Student: What stands out at this site?

Tutor: A methionine on one of the target's strands, with a strand and a helix of our minibinder resting against it. The target is an (S)-ureidoglycine aminohydrolase cupin domain-containing protein. All structures and binding effects here are computed, not measured, and may be mistaken.

Student: The target sequence is: MSRFVIAFLAGACLSAPTFAGDDMTKHPQKMSKAEIAGEIFKDKRLVVMTHEGEEGPYQTEDVETFLSTDKKFDSGMYRSGPVRMTLEPYGVDEFMYFLEGGVTLTSDDGTVTEIKAGDAVTIGKEWRGTWDTKGYTKIYVIYSPTPMVGEE

The starting binder is: MKKKPFYVEIIEKGPGDYELRLYRVNPDGSLKPIQTIKVDPKKAPKRNTLIGALRRQFPAIFDDDDDDE

In silico complex, binder last:
Amino acid sequence: MSRFVIAFLAGACLSAPTFAGDDMTKHPQKMSKAEIAGEIFKDKRLVVMTHEGEEGPYQTEDVETFLSTDKKFDSGMYRSGPVRMTLEPYGVDEFMYFLEGGVTLTSDDGTVTEIKAGDAVTIGKEWRGTWDTKGYTKIYVIYSPTPMVGEE
Amino acid sequence: MKKKPFYVEIIEKGPGDYELRLYRVNPDGSLKPIQTIKVDPKKAPKRNTLIGALRRQFPAIFDDDDDDE
């Protein structure tokens, strides 16, 4: 025998190797109470980014728990450090429930909406304004009129 | 004629070590740098995961459709 390198069963049993979005759509994607309380940020899907923002560096943490097959709808949990940015426009429809920290949203006409832990907010894709936070943790649900990842 | 408002360059500096560079697309097609973003190499995500995570911070960045009206 020799020579081989072989073989495992051919993925036969599980060609499941194509994990991408297909795996996310084959089963309900639960977020347990413990995960929502913060354990989800230990998940292997965690993406950590360090942004060199205009007012200094800040970190973000993202765990996408579901992405639809057409890539226009997703949900997950997110953390952000302090940042202030302007949206012109927001570009997606997003529902958010804030678990920690919050955000001050100032619309173009000067209307201020303050969101704190325990609050929820929905922002439509046409909204224009300023997002100002000293840090937060949220659950998010997003609808985008275009796919949220590249064409693959 | 729709313009693409933002462009993201993904640079793999080593296995699983990514840097993202965000640009605004000017009307003449030239690129203005906005921001550099570093990705934790201990979490070596797939390319599409990186793009998705970036859109969660900058939703307007990936909107290919400006308001048509």

How does it fare with glutamate in place of Asp40, threonine in place of Pro41 and aspartate in place of Ala60?

Tutor: Changed residues are always the binder's, and the partners I name are the target's. Asp40 and Ala60 form backbone hydrogen bonds with Val48 and Tyr90, respectively; Pro41 has no lasting partner. Predicted affinity rises sharply, making this the parent, the best design so far. Both bonds persist, Thr41 meets Val47 and Asp60 meets Leu87. The added packing may help.

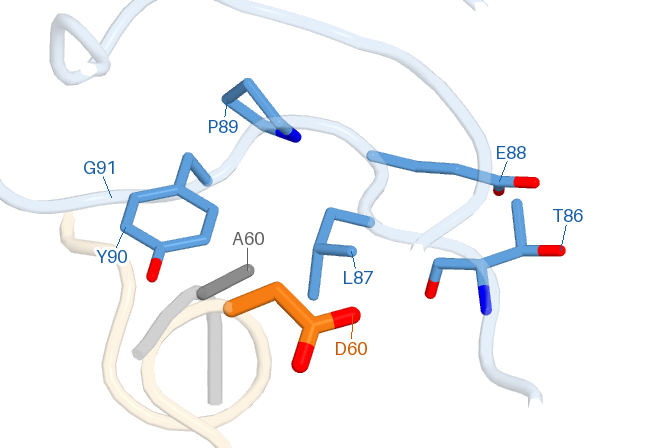
Aspartate in place of Ala60 near Leu87 and Tyr90, with the old side chain gray, the new one orange and target residues blue. These views use one predicted model apiece and draw its polar contacts as dashes; only those that persist from model to model count as bonds in the text.

Student: What about histidine in place of Gln35, glutamate in place of Val39 and threonine in place of Ile51?

Tutor: Gln35 bonds to Glu52's backbone, Val39 lies against that methionine, Met49, and Ile51 is free. Predicted binding is much weaker, with no reliable placement. A charge against greasy Met49 is a plausible culprit.

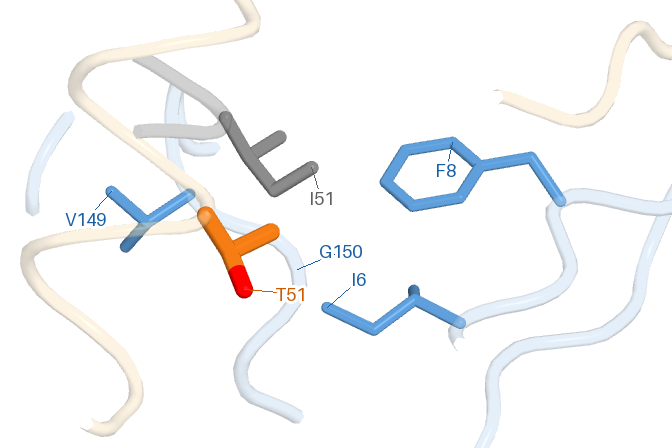
Threonine in place of Ile51, overlaid on the parent's pose near Phe8 and Val149.

Student: And threonine in place of Lys3, tyrosine in place of Arg21, isoleucine in place of Phe62 and glycine in place of Asp63?

Tutor: Only Asp63 touches the target, at Gly91. The set is predicted to be deleterious. None of the new residues keeps a partner; flexible glycine might also loosen its strand.

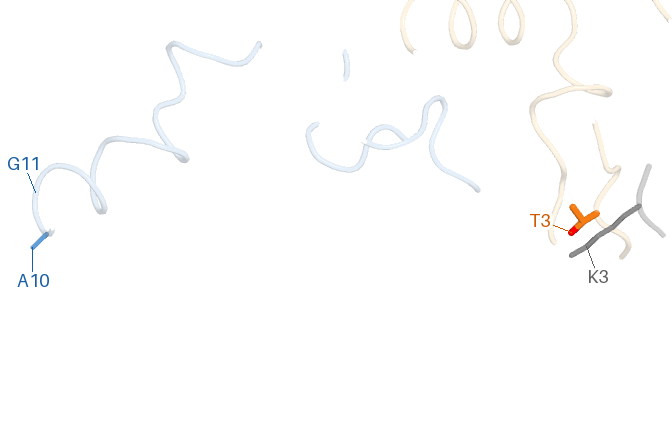
Threonine in place of Lys3, near Ala10 and Gly11.

Student: Next is arginine in place of Tyr7, isoleucine in place of both Thr36 and Lys43, and alanine in place of Gln57.

Tutor: Tyr7 is free, Thr36 grazes Thr50 and Glu52, Lys43 sits near the like-charged Lys44, and Gln57 hydrogen-bonds to Tyr58 and Tyr78. This is expected to enhance affinity and becomes the parent. Ile43 packs against Lys44, while Arg7, Ile36 and Ala57 make only light contact. Relieving repulsion perhaps outweighs the lost bonds.

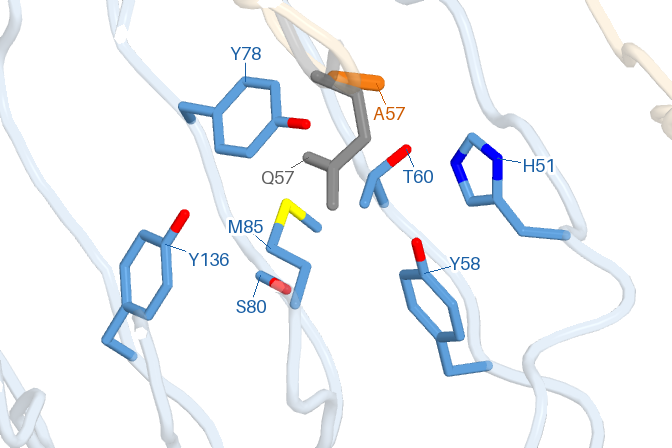
Alanine in place of Gln57, near His51, Tyr58 and Tyr78.

Student: How about lysine in place of Phe6, tryptophan in place of Val8, tyrosine in place of Ile36 and leucine in place of Ile37?

Tutor: The first three only brush the target; Ile37 rests on Met49 and His51. Predicted affinity falls steeply. Leu37 keeps those partners and Tyr36 pairs with Glu52's backbone, but the binder shifts, losing the contacts of Gln35 and Ile43. The reshaped strands may fit less well.

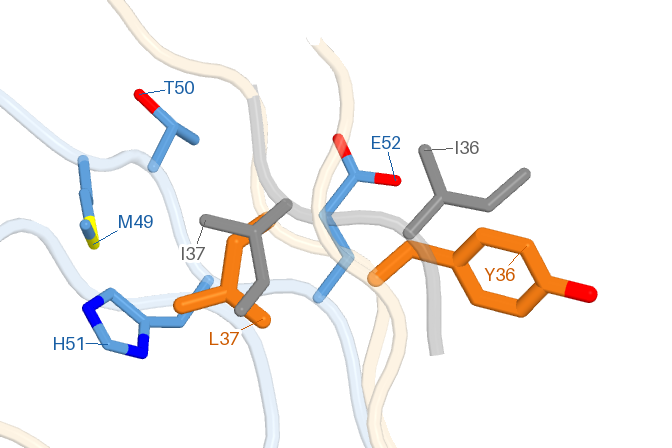
Leucine in place of Ile37 and tyrosine in place of Ile36, beside Met49, His51 and Glu52.

Student: Suppose we have aspartate in place of Glu40, phenylalanine in place of both Ala53 and Leu54, and tyrosine in place of Phe62?

Tutor: Glu40 pairs with Val48, Ala53 nestles against Val47, Met49 and Asp62, Leu54 grazes Met49, and Phe62 is free. These changes are predicted to weaken binding greatly, leaving the pose uncertain. There is probably little room for a ring at 53.

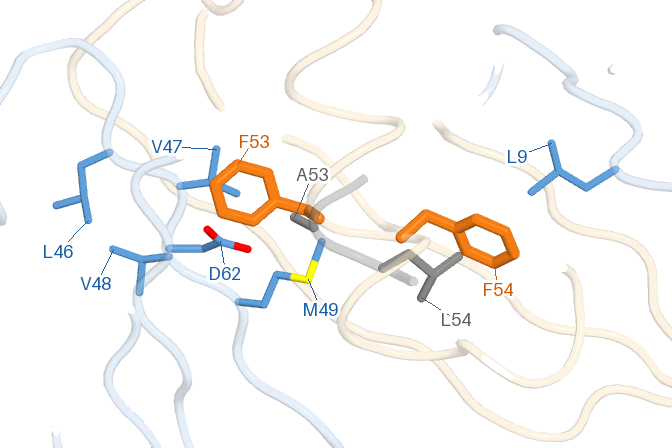
Phenylalanine in place of Ala53 and Leu54, overlaid on the parent's pose near Val47, Met49 and Asp62.

Student: What of tyrosine in place of Phe6, glutamine in place of Arg56, and leucine in place of both Ile36 and Asp60?

Tutor: Phe6 and Ile36 touch lightly, and Asp60 meets Leu87 and Tyr90. Arg56 forms salt bridges with Asp62, Glu64 and Asp74. Predicted binding is far weaker, and no dependable complex emerges. Those bridges are necessarily gone, but four simultaneous changes leave the cause open.

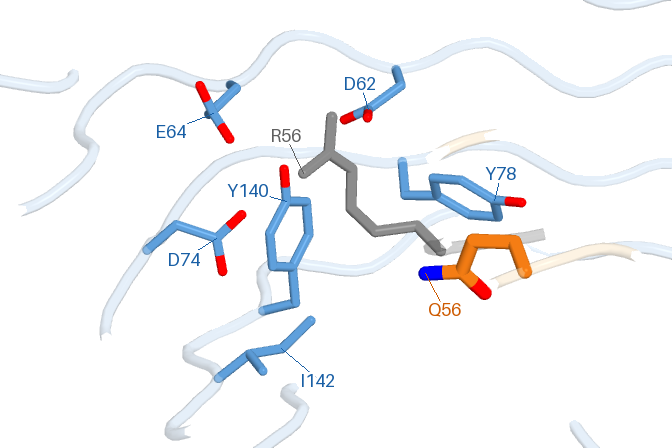
Glutamine in place of Arg56, near Asp62, Glu64 and Asp74.

Student: Then aspartate in place of Glu12, alanine in place of Lys38 and leucine in place of Asp64?

Tutor: Glu12 forms a salt bridge with Arg3, Lys38 pairs with Thr50's backbone, and Asp64 bonds to Thr146. This is expected to reduce affinity severely, and the binder has no convincing position. Alanine favors strands less than lysine, which might undermine the pairing.

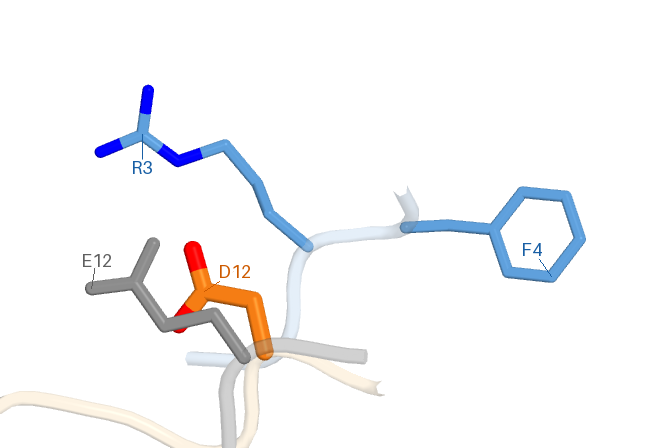
Aspartate in place of Glu12, overlaid on the parent's pose near Arg3 and Phe4.

Student: And isoleucine in place of Glu9, serine in place of Lys13, histidine in place of Ile51 and leucine in place of Ala53?

Tutor: Glu9 and Lys13 skim the target's N-terminus, Ile51 now touches Val149, and Ala53 sits against Val47 and Met49. Predicted affinity drops a long way, with no trustworthy pose. Crowding at 53 is again a suspect.

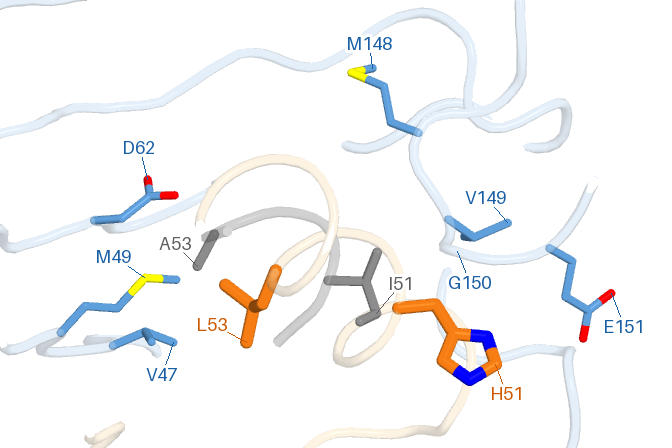
Histidine in place of Ile51 and leucine in place of Ala53, near Val47, Met49 and Val149.

Student: What happens with glutamate in place of Asp17, threonine in place of Lys46, leucine in place of Gly52 and isoleucine in place of Asp63?

Tutor: Lys46 leans on Phe19 and Asp63 on Pro89; the others are free. The combination is predicted to strengthen binding, so it becomes the parent. The binder shifts: Thr46 and Asn48 bond to Glu152, and Leu52 covers Val149, though Arg55 loses several hydrogen bonds. A better hold on the target's C-terminal tail may explain it.

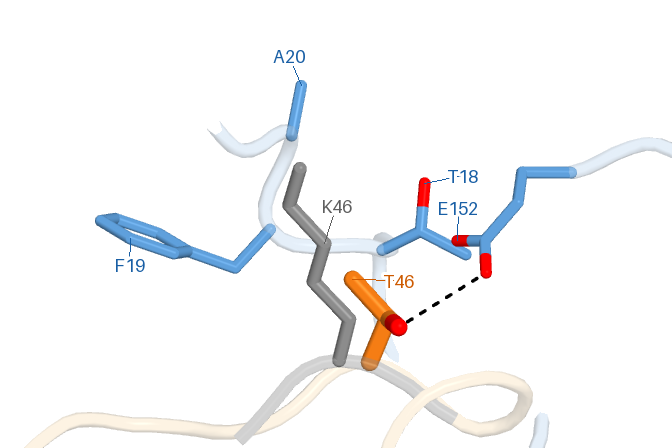
Threonine in place of Lys46, near Phe19 and Glu152.

Student: Now leucine in place of Asn48, arginine in place of Leu52 and glycine in place of Asp60?

Tutor: Asn48 bonds to Gly150 and Glu152, Leu52 covers Val149, and Asp60 meets Leu87 and Tyr90. The set is predicted to be neutral, so the parent stays. In a shifted pose, Arg52's new salt bridge with Glu64 perhaps offsets the lost tail bonds. Gly60 still pairs with Tyr90.

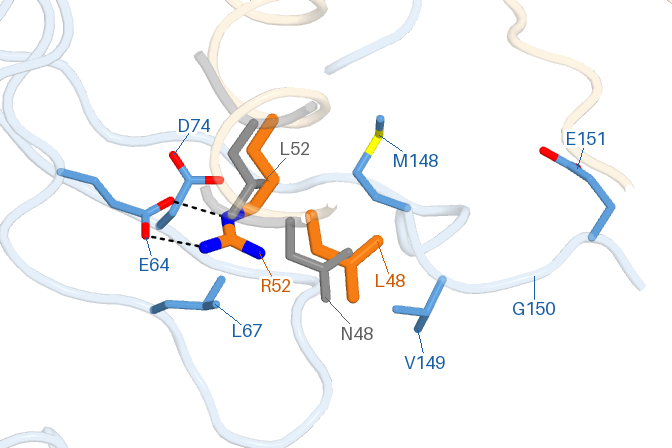
Arginine in place of Leu52 and leucine in place of Asn48, near Glu64, Leu67 and Val149.

Student: How about arginine in place of Lys3, isoleucine in place of Val39, glutamine in place of Arg56 and aspartate in place of Glu69?

Tutor: Lys3 touches Gly91, Val39 touches Met49, Arg56 bridges to Glu64 and Asp74, and Glu69 is free. Predicted affinity is about unchanged. Ile39 keeps Met49, while Gln56 lies against Tyr78 and Tyr140 and bonds to Lys138. So the salt bridges appear replaceable, at least in this parent.

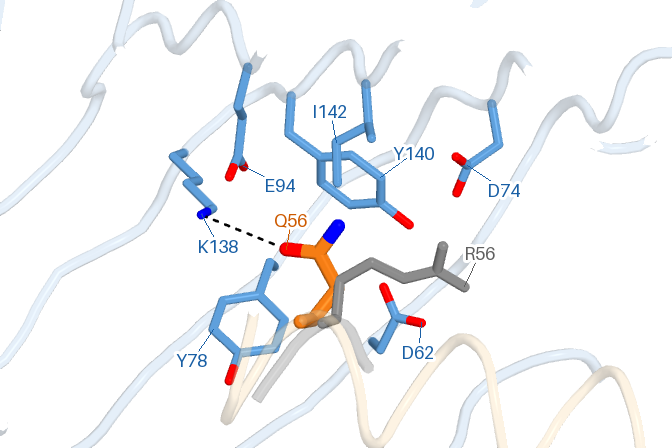
Glutamine in place of Arg56, near Tyr78, Lys138 and Tyr140.

Student: And arginine in place of Tyr23, leucine in place of Asn48 and methionine in place of Arg55?

Tutor: Tyr23 is free, Asn48 holds the tail, and Arg55 packs against Met148 and bonds to its backbone. Predicted binding is weaker. Leu48 meets Lys71 and Val149, and Met55 keeps only the packing. The binder shifts and Gln35 lets go of Glu52. The lost bonds may matter more without an arginine at 52 to compensate.

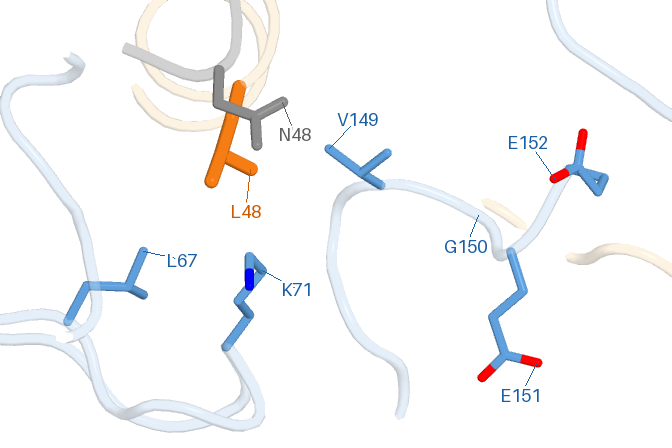
Leucine in place of Asn48, near Lys71, Val149 and Glu152.

Student: Consider leucine in place of both Ile11 and Glu69, glutamate in place of Asn48 and glutamine in place of Asp66.

Tutor: Besides Asn48's tail bonds, there is only Asp66 grazing Gly150. Predicted affinity holds level. Glu48 forms a salt bridge with Lys71, possibly a fair exchange for those bonds.

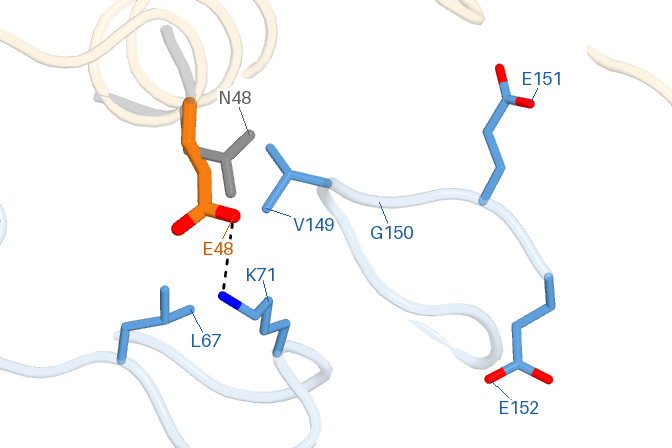
Glutamate in place of Asn48, near Lys71 and Val149.

Student: What about tyrosine in place of Gln35, glutamine in place of Thr46 and lysine in place of Pro59?

Tutor: Gln35 bonds to Glu52, Thr46 bonds to Glu152, and Pro59 rests on Leu87 and Tyr90. The changes are predicted to be strongly deleterious. Tyr35 bonds to His51 and Lys59 bridges to Glu94, but the binder moves, Gln46 misses Glu152 and Val39 leaves Met49. The new polar contacts apparently cannot make up for that.

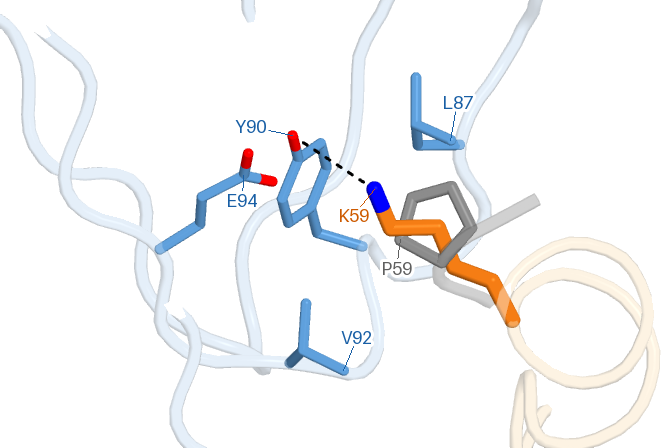
Lysine in place of Pro59, near Leu87, Tyr90 and Glu94.

Student: Then valine in place of both Ile10 and Pro45, with leucine in place of Arg55?

Tutor: Only Arg55 has a partner, Met148. Predicted affinity rises, and this becomes the parent. Leu55 stays against Met148 without the hydrogen bond, Leu52 reaches Leu67, and the binder's Lys42 gains Asp43 and Leu46. Leucine may suit this greasy patch, but the methionine design fared worse, so the valines could be contributing despite touching nothing.

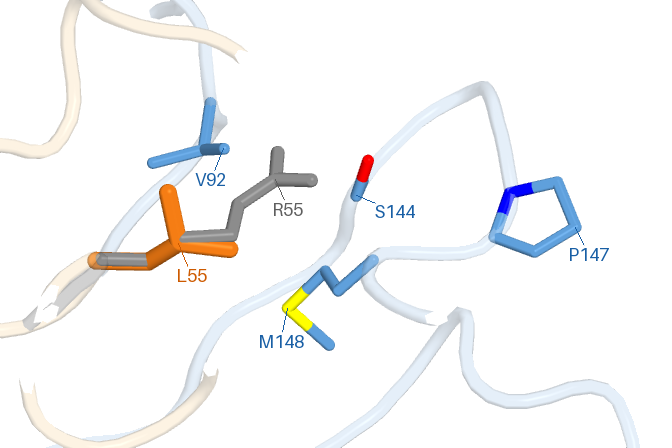
Leucine in place of Arg55, near Pro147 and Met148.

Student: And valine in place of both Met1 and Ile36, with tyrosine in place of both Arg47 and Leu54?

Tutor: Met1 touches Pro89 and Ile36's backbone bonds to Glu52; Arg47 grazes Glu152, and Leu54 grazes Met49. Predicted binding is much weaker. Both valines lose those interactions, and Tyr54 presses on Met49 in a shifted pose. Its ring may displace the binder.

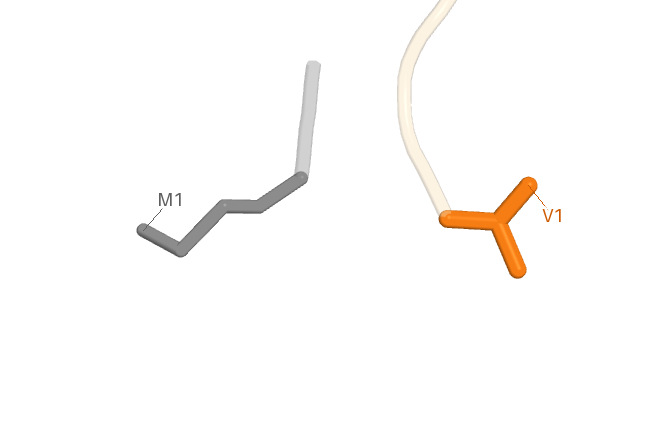
Valine in place of Met1, with the parent overlaid on the new pose and no target residue close enough to draw.

Student: How about leucine in place of Ile37, aspartate in place of Lys42 and tryptophan in place of Arg56?

Tutor: Ile37 covers Met49 and His51, Lys42 lies along Asp43, Lys44 and Leu46, and Arg56 bridges to Asp74. This is expected to reduce affinity drastically, and the placement becomes unreliable. Asp42 could repel Asp43, or tryptophan could overfill the pocket.

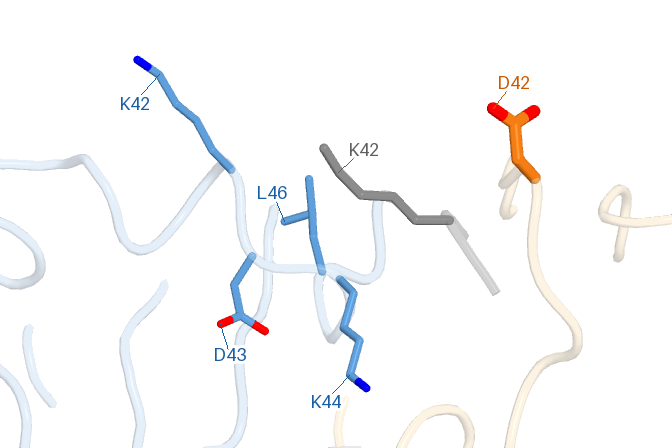
Aspartate in place of Lys42, overlaid on the parent's pose near Asp43, Lys44 and Leu46.

Student: What of glutamate in place of Gln35, valine in place of Ile43, methionine in place of Leu54 and glycine in place of Ala57?

Tutor: Gln35 bonds to Glu52, Ile43 touches Lys44, Leu54 grazes Met49, and Ala57's backbone bonds to Tyr78. The effect on binding is predicted to be neutral. Glu35 adds a bond to His51 and Met54 packs against Met49, while Val43 loosens and Ala53 leaves Met49. Gains and losses seem to cancel.

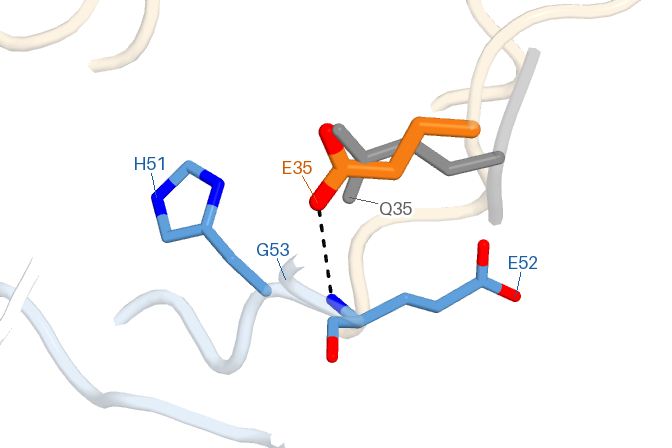
Glutamate in place of Gln35, near His51 and Glu52.

Student: Which design is best overall?

Tutor: The parent that introduces Val10, Val45 and Leu55. Its modelled interface is confident, and predicted binding is far stronger than at the start: MKKKPFRVEVIEKGPGEYELRLYRVNPDGSLKPIQIIKVETKIAVTRNTLILALLRAFPDIFIDDDDDE

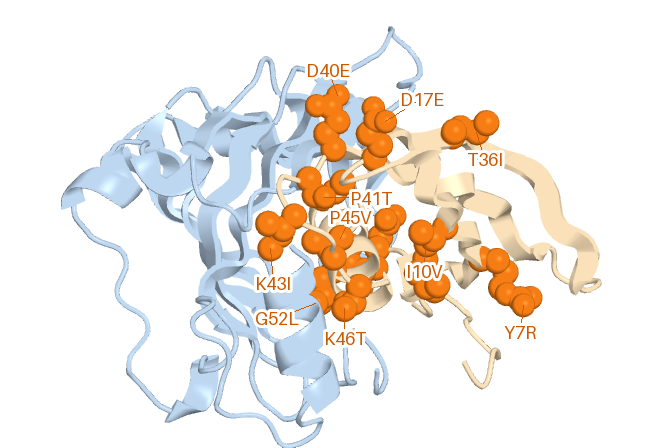
The final complex, with the target pale blue, the binder pale orange and side chains differing from the start as orange spheres.

Student: So what does this target want?

Tutor: Changes always come in groups, so individual roles are inferred. The predictions favor a binder strand spanning 35 to 41 that pairs with the backbones of Val48, Thr50 and Glu52, with isoleucine at 37 and valine or isoleucine at 39 covering Met49. They favor an uncharged side chain at 43 beside Lys44, small alanine at 53, and arginine or glutamine at 56 near Tyr78 and Tyr140. Polar residues at 46 and 48 and leucines at 52 and 55 suit the target's tail, while Pro59 and the backbone of 60 hold Tyr90. They disfavor designs with charge at 39, acid at 42, leucine at 37, extra bulk at 53, or rings at 54 or 56.